The binder covered a largely helical surface of the target, a virion structural protein, where nonpolar side chains lay among charged ones beside a short stretch of strand. The binder was a 94-residue minibinder. All structures were predicted, and every outcome was calculated from the modelled interface rather than measured.

Target sequence: MAQELLALVAEVAEEMDGVELYPNYSGRAMFGRTCAGFTLDRDVTPLAFFGQLLEAANDMDAEDREAILSVLPEMMRDARTDAMGLGAILYFPSFYVPGFEG

Starting binder sequence: GPPDIYEIDGEYVDADELIDRYPDNVFDVRLPGVESFDAVIDLLEEMVEAFNESGLPLDQVPLIIRITKEDDPDDTMYFVIVPEGDTMVLKRLS

Predicted structure:
Amino acid sequence: MAQELLALVAEVAEEMDGVELYPNYSGRAMFGRTCAGFTLDRDVTPLAFFGQLLEAANDMDAEDREAILSVLPEMMRDARTDAMGLGAILYFPSFYVPGFEG
Amino acid sequence: GPPDIYEIDGEYVDADELIDRYPDNVFDVRLPGVESFDAVIDLLEEMVEAFNESGLPLDQVPLIIRITKEDDPDDTMYFVIVPEGDTMVLKRLS
Repeated sequence: MAQELLALVAEVAEEMDGVELYPNYSGRAMFGRTCAGFTLDRDVTPLAFFGQLLEAANDMDAEDREAILSVLPEMMRDARTDAMGLGAILYFPSFYVPGFEG
Repeated sequence: GPPDIYEIDGEYVDADELIDRYPDNVFDVRLPGVESFDAVIDLLEEMVEAFNESGLPLDQVPLIIRITKEDDPDDTMYFVIVPEGDTMVLKRLS
């Protein structure tokens, strides 16, 4: 489930330098909903964020590692950035649960 | 085998020089349970393709990936992801 996967990514991101969880971000691609995002300092690129996530998978349980690795390319295709301060915020519109049900 | 040399910004460098120059951009991939480098290489290729499709800003510094088999630590490959033109490109270093 995308929400559980993002919770795992957020736990890993707590160990990353220059990366912070932003729990209630509403970018243009969210269509009025909110999602978790990750603020990136000026020196942290989106690709380096994924590199750190890939490295962290070394120490994950097999189930969590397989979940992360199996979705990584789709997660990267979905990634968006907006400017934030001197850096950016990285967020994933398709991997968040919608804000309400129709 | 021969030292791996590649071109970045018109300058030829090897893996050791890249690691010394960008120590914070070296990521070790040791993935327990992965049976072959081919699976990891396929993942890296798909990740680079996905990154280029994303529209995210290009990384202006090389990202170095060192892949080691857990059951044979001497069996190691190095890759680098660098910008070329409008995309990021995966290149094997060794």

Each trial was made from the best design so far, called the reference, and compared with it.

Trial 1 changed phenylalanine 27 to glutamine, aspartate 28 to lysine and leucine 56 to glutamate, and ranked lower than the starting design. In a binder loop, Glu56 gained hydrogen bonding to target Thr81 but lost the leucine's packing against Pro46 and Leu90. On the binder's third strand, Gln27 gave up contact with target Glu55, while Lys28 gained packing there. Placing a charge in the partly nonpolar site around residue 56 may have been costly, although no substitution was isolated.

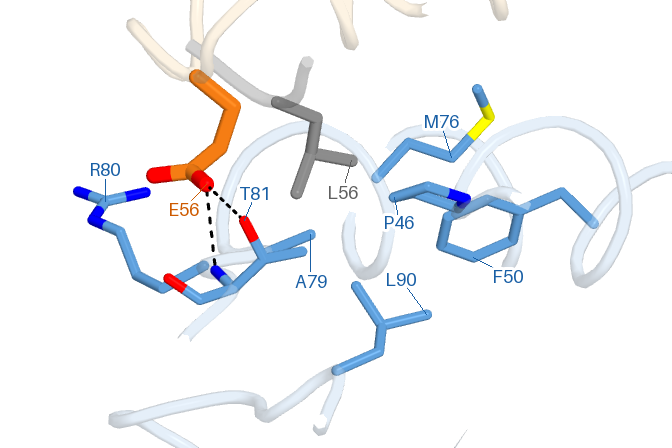
Leucine 56 to glutamate near target Pro46, Thr81 and Leu90, with the old side chain gray, the new one orange and target residues blue. In every panel, a dashed line is a polar contact in that particular model; some don't hold up in repeat predictions, and the text doesn't count them.

Trial 2, phenylalanine 27 to tryptophan, scored level with the reference. The larger ring kept target Gly51 but exchanged Gln52 and Glu55 for Leu47 and Ala48, apparently an even trade along the same helix.

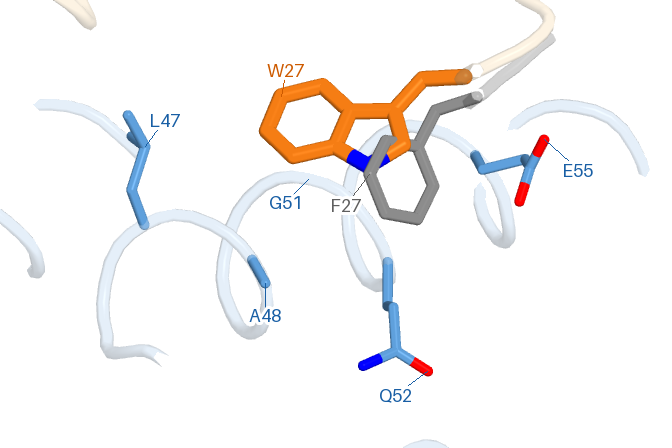
Phenylalanine 27 to tryptophan, with target Leu47, Ala48, Gly51, Gln52 and Glu55.

In trial 3, glutamate 46 to glutamine left predicted affinity essentially unchanged. This residue of the binder's second helix still touched target Pro73 but lost its salt bridge to Arg77, suggesting that the bridge contributed little.

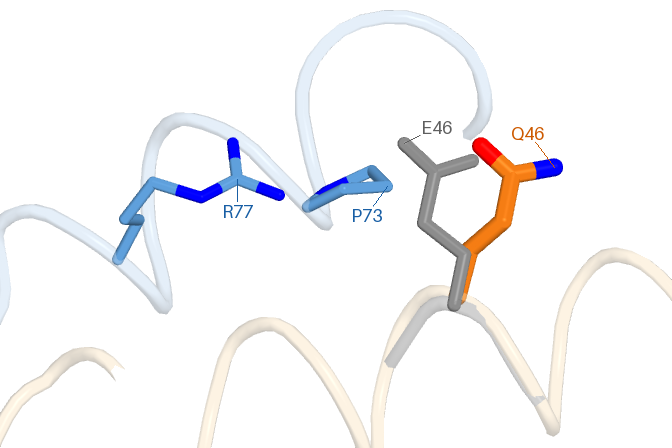
Glutamate 46 to glutamine beside target Pro73 and Arg77.

Trial 4 combined proline 32 to tyrosine, phenylalanine 51 to tryptophan and leucine 56 to tyrosine, and was disfavored by the calculation. Loop residue Tyr32 lost the proline's contact with target Arg65, and Tyr56 no longer reached target Arg80 or Leu90. On the second helix, Trp51 added target Pro46 to Leu47 and Met76. The losses in the loops may have outweighed that gain.

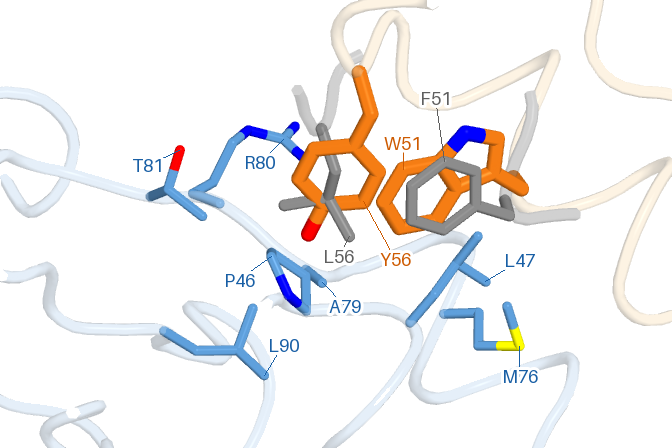
Leucine 56 to tyrosine and phenylalanine 51 to tryptophan near target Pro46, Leu47, Met76 and Leu90.

Trial 5, glutamate 46 to aspartate, ranked about the same as the reference. The shorter side chain only grazed target Pro73 and Arg77, again implying that the interface depended little on this position.

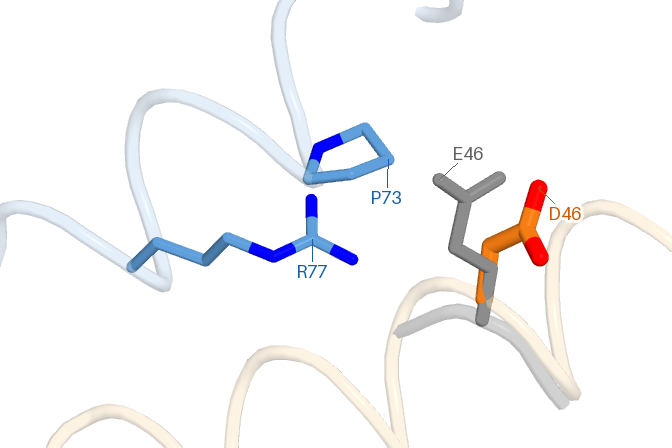
Glutamate 46 to aspartate, with target Pro73 and Arg77.

Trial 6 introduced leucine 43 to phenylalanine, serine 54 to tyrosine and leucine 63 to isoleucine, and predicted affinity decreased. Phe43, on the second helix, kept target Pro73 but shifted from Leu69 to Leu54 and Leu72. Tyr54 and Ile63 retained their respective target partners, Arg77 and Leu47, while binder Leu56 lost target Thr81. These modest rearrangements did not identify a cause.

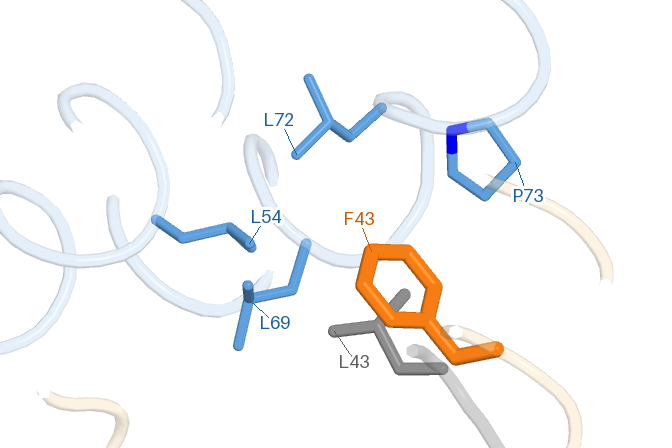
Leucine 43 to phenylalanine among target Leu54, Leu69, Leu72 and Pro73.

In trial 7, valine 29 to serine, aspartate 59 to phenylalanine and leucine 63 to phenylalanine together scored below the reference. Ser29 still touched target Leu54, although binder Met47 no longer did, and Phe63 added target Gly51. In the binder loop, Phe59 lost the aspartate's hydrogen bond and packing with target Thr45, a plausible contributor to the decline.

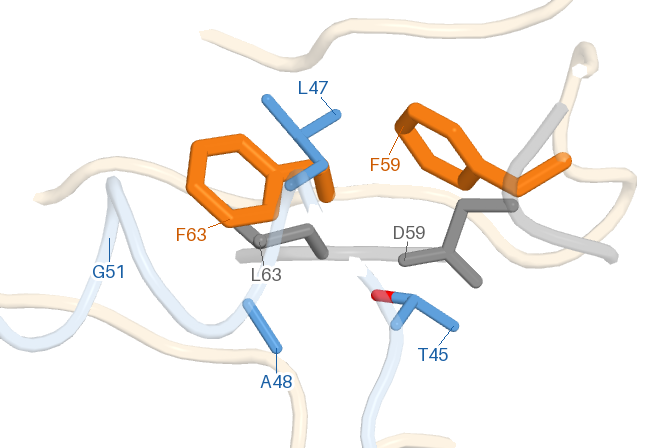
Leucine 63 and aspartate 59, each changed to phenylalanine, near target Thr45, Leu47 and Gly51.

Trial 8, phenylalanine 27 to methionine, was neutral in the calculation. Methionine covered target Gly51, Gln52 and Glu55 as the ring had, so an aromatic side chain seemed unnecessary here.

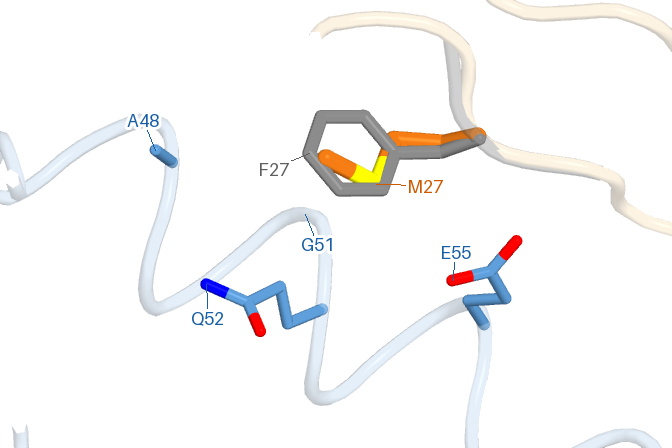
Phenylalanine 27 to methionine beside target Gly51, Gln52 and Glu55.

Trial 9 changed methionine 47 to glutamine, isoleucine 81 to leucine and methionine 88 to glutamate, and ranked far lower. No reliable binding arrangement was predicted. In the reference, Met47 reached from the second helix to target Leu54, Leu72 and Met76, while strand residues Ile81 and Met88 lay against target Leu47. Polar groups probably suited these hydrophobic surfaces poorly, though the individual effects were not separable.

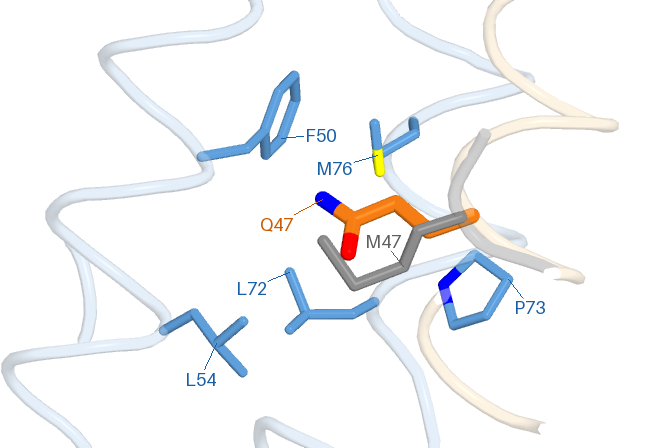
Methionine 47 to glutamine, overlaid on the reference pose, with target Leu54, Leu72 and Met76.

In trial 10, glutamate 53 to aspartate scored on a par with the reference. The shorter acid, at the end of the second helix, preserved the salt bridge to target Arg77.

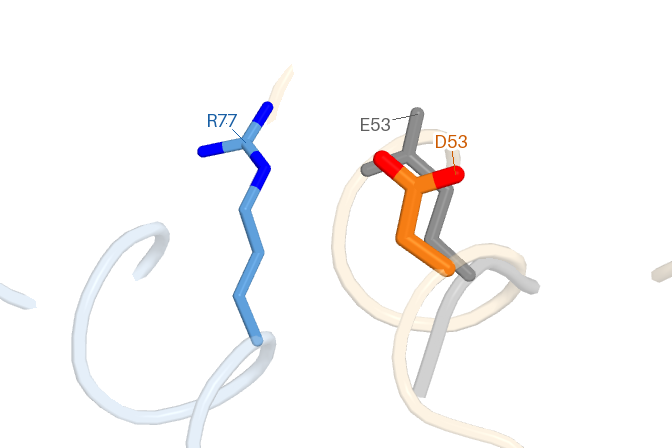
Glutamate 53 to aspartate beside target Arg77.

Trial 11, valine 13 to isoleucine, made no appreciable difference to the ranking. Neither side chain, on the binder's second strand, made a persistent contact with the target.

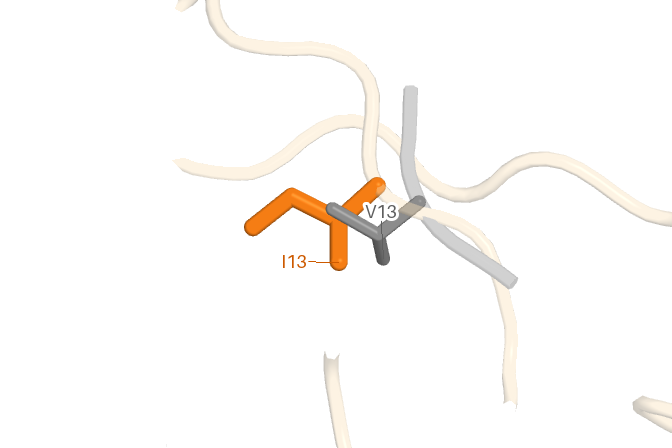
Valine 13 to isoleucine, with no target residue close enough to draw.

Trial 12, arginine 21 to lysine, scored above the reference and replaced it. This position in the first helix had no stable target contact before or after, and binder Pro32 lost its packing against target Arg65. The contacts did not explain the gain.

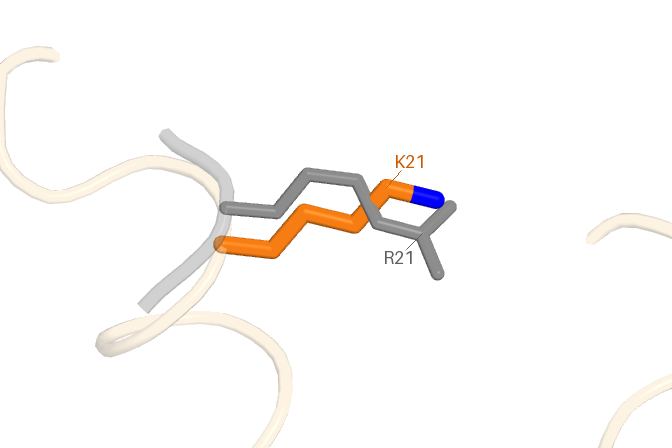
Arginine 21 to lysine, with no target residue close enough to draw.

With Lys21 carried forward, trial 13 added alanine 50 to tyrosine, phenylalanine 51 to leucine and aspartate 59 to isoleucine, and predicted affinity decreased sharply. The variant could not be placed on the target with confidence. Ala50 had fitted against target Pro73 and Arg77, Phe51 against Leu47 and Met76, and binder Asp59 had hydrogen-bonded to target Thr45. Crowding at position 50, reduced packing at 51 or loss of that bond could each have contributed.

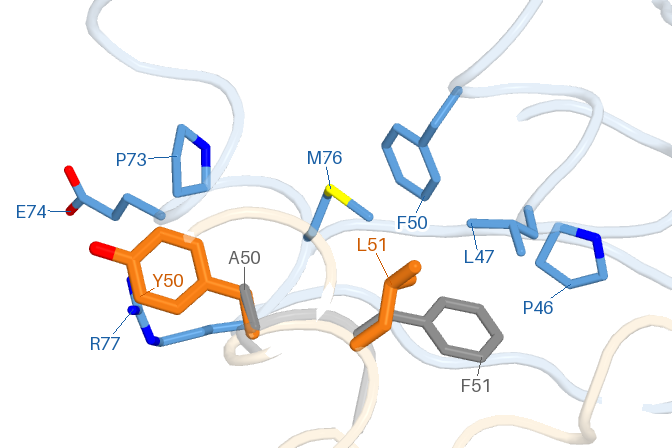
Alanine 50 to tyrosine and phenylalanine 51 to leucine, overlaid on the reference pose, near target Leu47, Pro73, Met76 and Arg77.

Trial 14 combined valine 29 to asparagine, leucine 43 to glutamine and leucine 56 to arginine, and was strongly disfavored by the calculation. The modelled complex was too uncertain to assign contacts. The original side chains had met target Leu54, Leu69 and Leu90, respectively, among other residues, so polar replacements presumably weakened hydrophobic packing across the site.

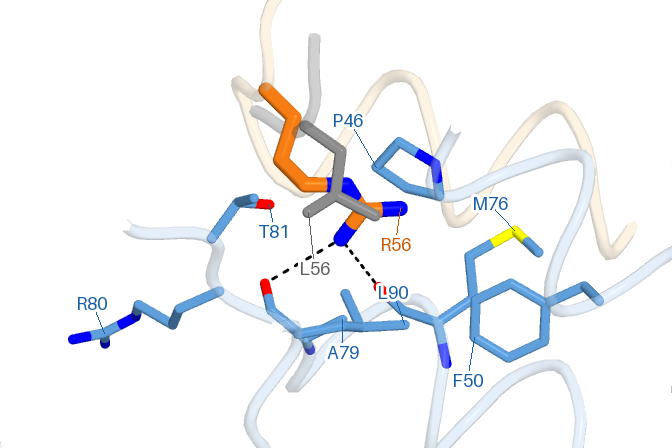
Leucine 56 to arginine near target Pro46, Ala79, Arg80, Thr81 and Leu90.

In trial 15, arginine 30 to isoleucine ranked alongside the reference and was not retained. This strand residue lost its salt bridge to target Asp59, kept its backbone hydrogen bond and packing with Asn58, and added a backbone bond to Arg65. Binder Pro32 and Glu35 also engaged target Arg65, perhaps offsetting the loss.

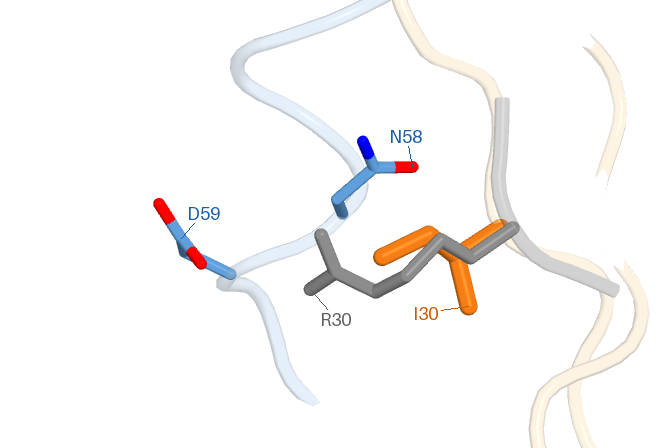
Arginine 30 to isoleucine beside target Asn58 and Asp59.

Trial 16, binder aspartate 59 to tryptophan, scored far below the reference. Tryptophan still touched target Thr45 but lost the hydrogen bond to it and the packing against Leu47. Nearby, binder Leu56 and Pro57 lost target Leu90 and Pro46, respectively. This single substitution suggested that a small hydrogen-bond acceptor helped seat the loop, although the lost bond could not be distinguished from the added bulk.

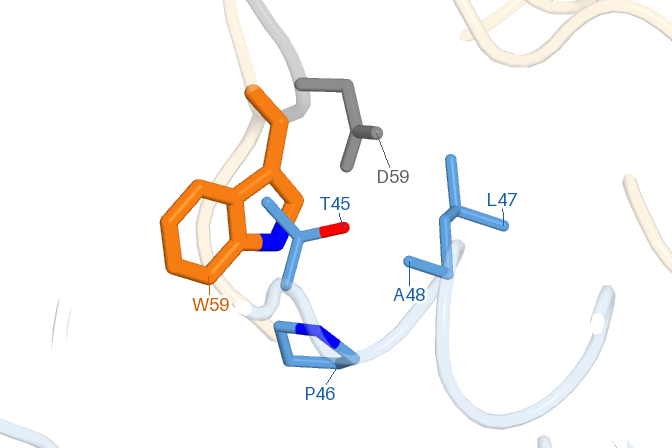
Aspartate 59 to tryptophan, with target Thr45, Pro46, Leu47 and Ala48.

Trial 17 changed arginine 30 to methionine, glutamate 53 to arginine and leucine 63 to serine, and predicted affinity held steady. Positions 30 and 53 lost their salt bridges to target Asp59 and Arg77, and strand residue Ser63 scarcely reached target Leu47. Met30 kept the backbone bond to target Asn58, and binder Glu35 paired with target Arg65. The lost contacts appeared dispensable or compensated.

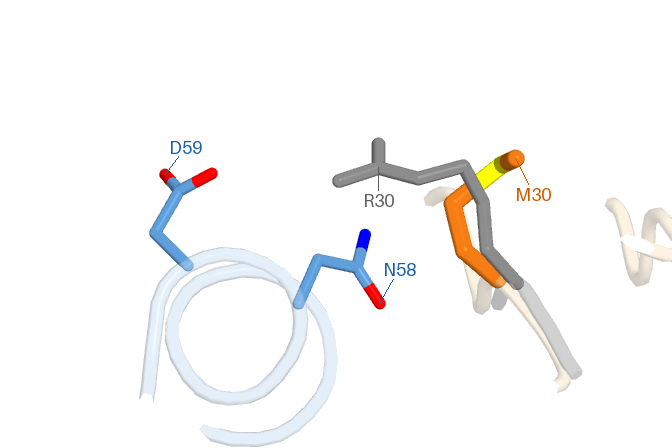
Arginine 30 to methionine beside target Asn58 and Asp59.

Trial 18 combined aspartate 28 to threonine, arginine 30 to isoleucine and phenylalanine 51 to tyrosine, and ranked higher, becoming the reference. Thr28 kept the backbone bonds to target Glu55 and Asn58 while removing a negative charge close to Glu55. Ile30 again bonded through its backbone to target Asn58 and Arg65, and Tyr51 stayed against target Leu47 and Met76. Because Ile30 alone had been neutral, relief of charge repulsion was a plausible explanation, but a contribution from Tyr51 or the combination could not be excluded.

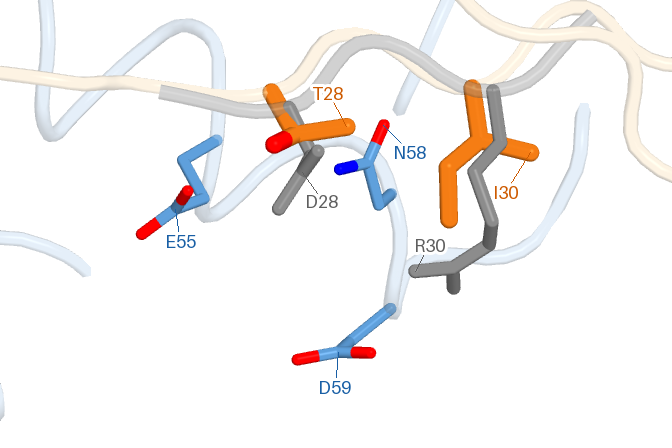
Aspartate 28 to threonine and arginine 30 to isoleucine, with target Glu55, Asn58 and Asp59.

Trial 19 introduced alanine 50 to leucine, leucine 56 to phenylalanine and aspartate 59 to methionine, and scored below the new reference. Leu50 added target Met76 and Phe56 added target Leu90, but Met59 lost the hydrogen bond to target Thr45. Binder Phe27 and Leu43 also lost target Ala48 and Leu69, respectively. The extra hydrophobic packing apparently did not repay these losses.

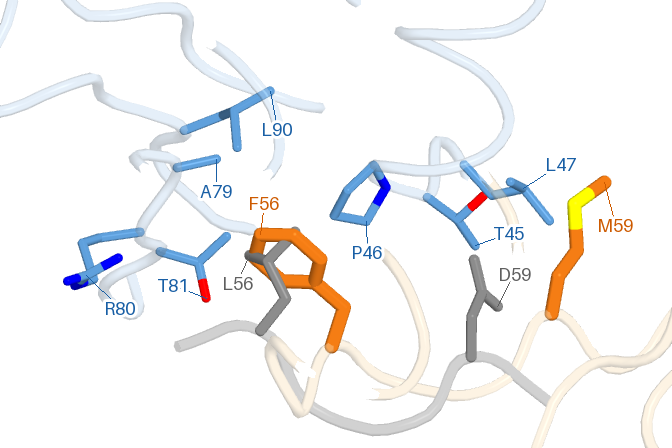
Leucine 56 to phenylalanine and aspartate 59 to methionine near target Thr45, Pro46, Leu47 and Leu90.

The best design overall came from trial 18 and carried Lys21, Thr28, Ile30 and Tyr51. It ranked far higher than the start, and its interface was predicted with confidence.

Final binder sequence: GPPDIYEIDGEYVDADELIDKYPDNVFTVILPGVESFDAVIDLLEEMVEAYNESGLPLDQVPLIIRITKEDDPDDTMYFVIVPEGDTMVLKRLS

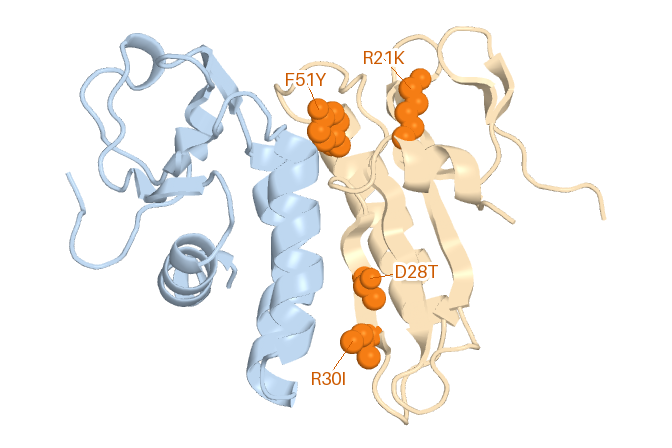
The final complex, with the target pale blue, the binder pale orange and side chains that differ from the start as orange spheres.

Overall, the predictions favored a binder that covered the target's hydrophobic patch with nonpolar side chains of moderate size. Binder Val29, Leu43 and Met47 met the surface formed by target Leu54, Leu69, Leu72 and Met76, alongside a small residue at binder position 50 and phenylalanine or tyrosine at 51. In the following loop, the calculation preferred Leu56 near target Pro46 and Ala79, and Asp59 hydrogen-bonded to target Thr45. Only Asp59 among these was tested alone, so the other preferences remained inferences from combined substitutions.

Along the third strand, the favored design used backbone hydrogen bonds from positions 28 and 30 to target Glu55, Asn58 and Arg65, with an uncharged side chain at 28. Binder position 27 accepted other large nonpolar residues, the salt bridges from 30, 46 and 53 appeared optional, and Lys21 was favored for no evident structural reason. The changes expected to hurt were polar or charged groups in the central hydrophobic patch, added bulk at binder positions 43, 50 and 56, and, most clearly, a large or nonpolar replacement for binder Asp59.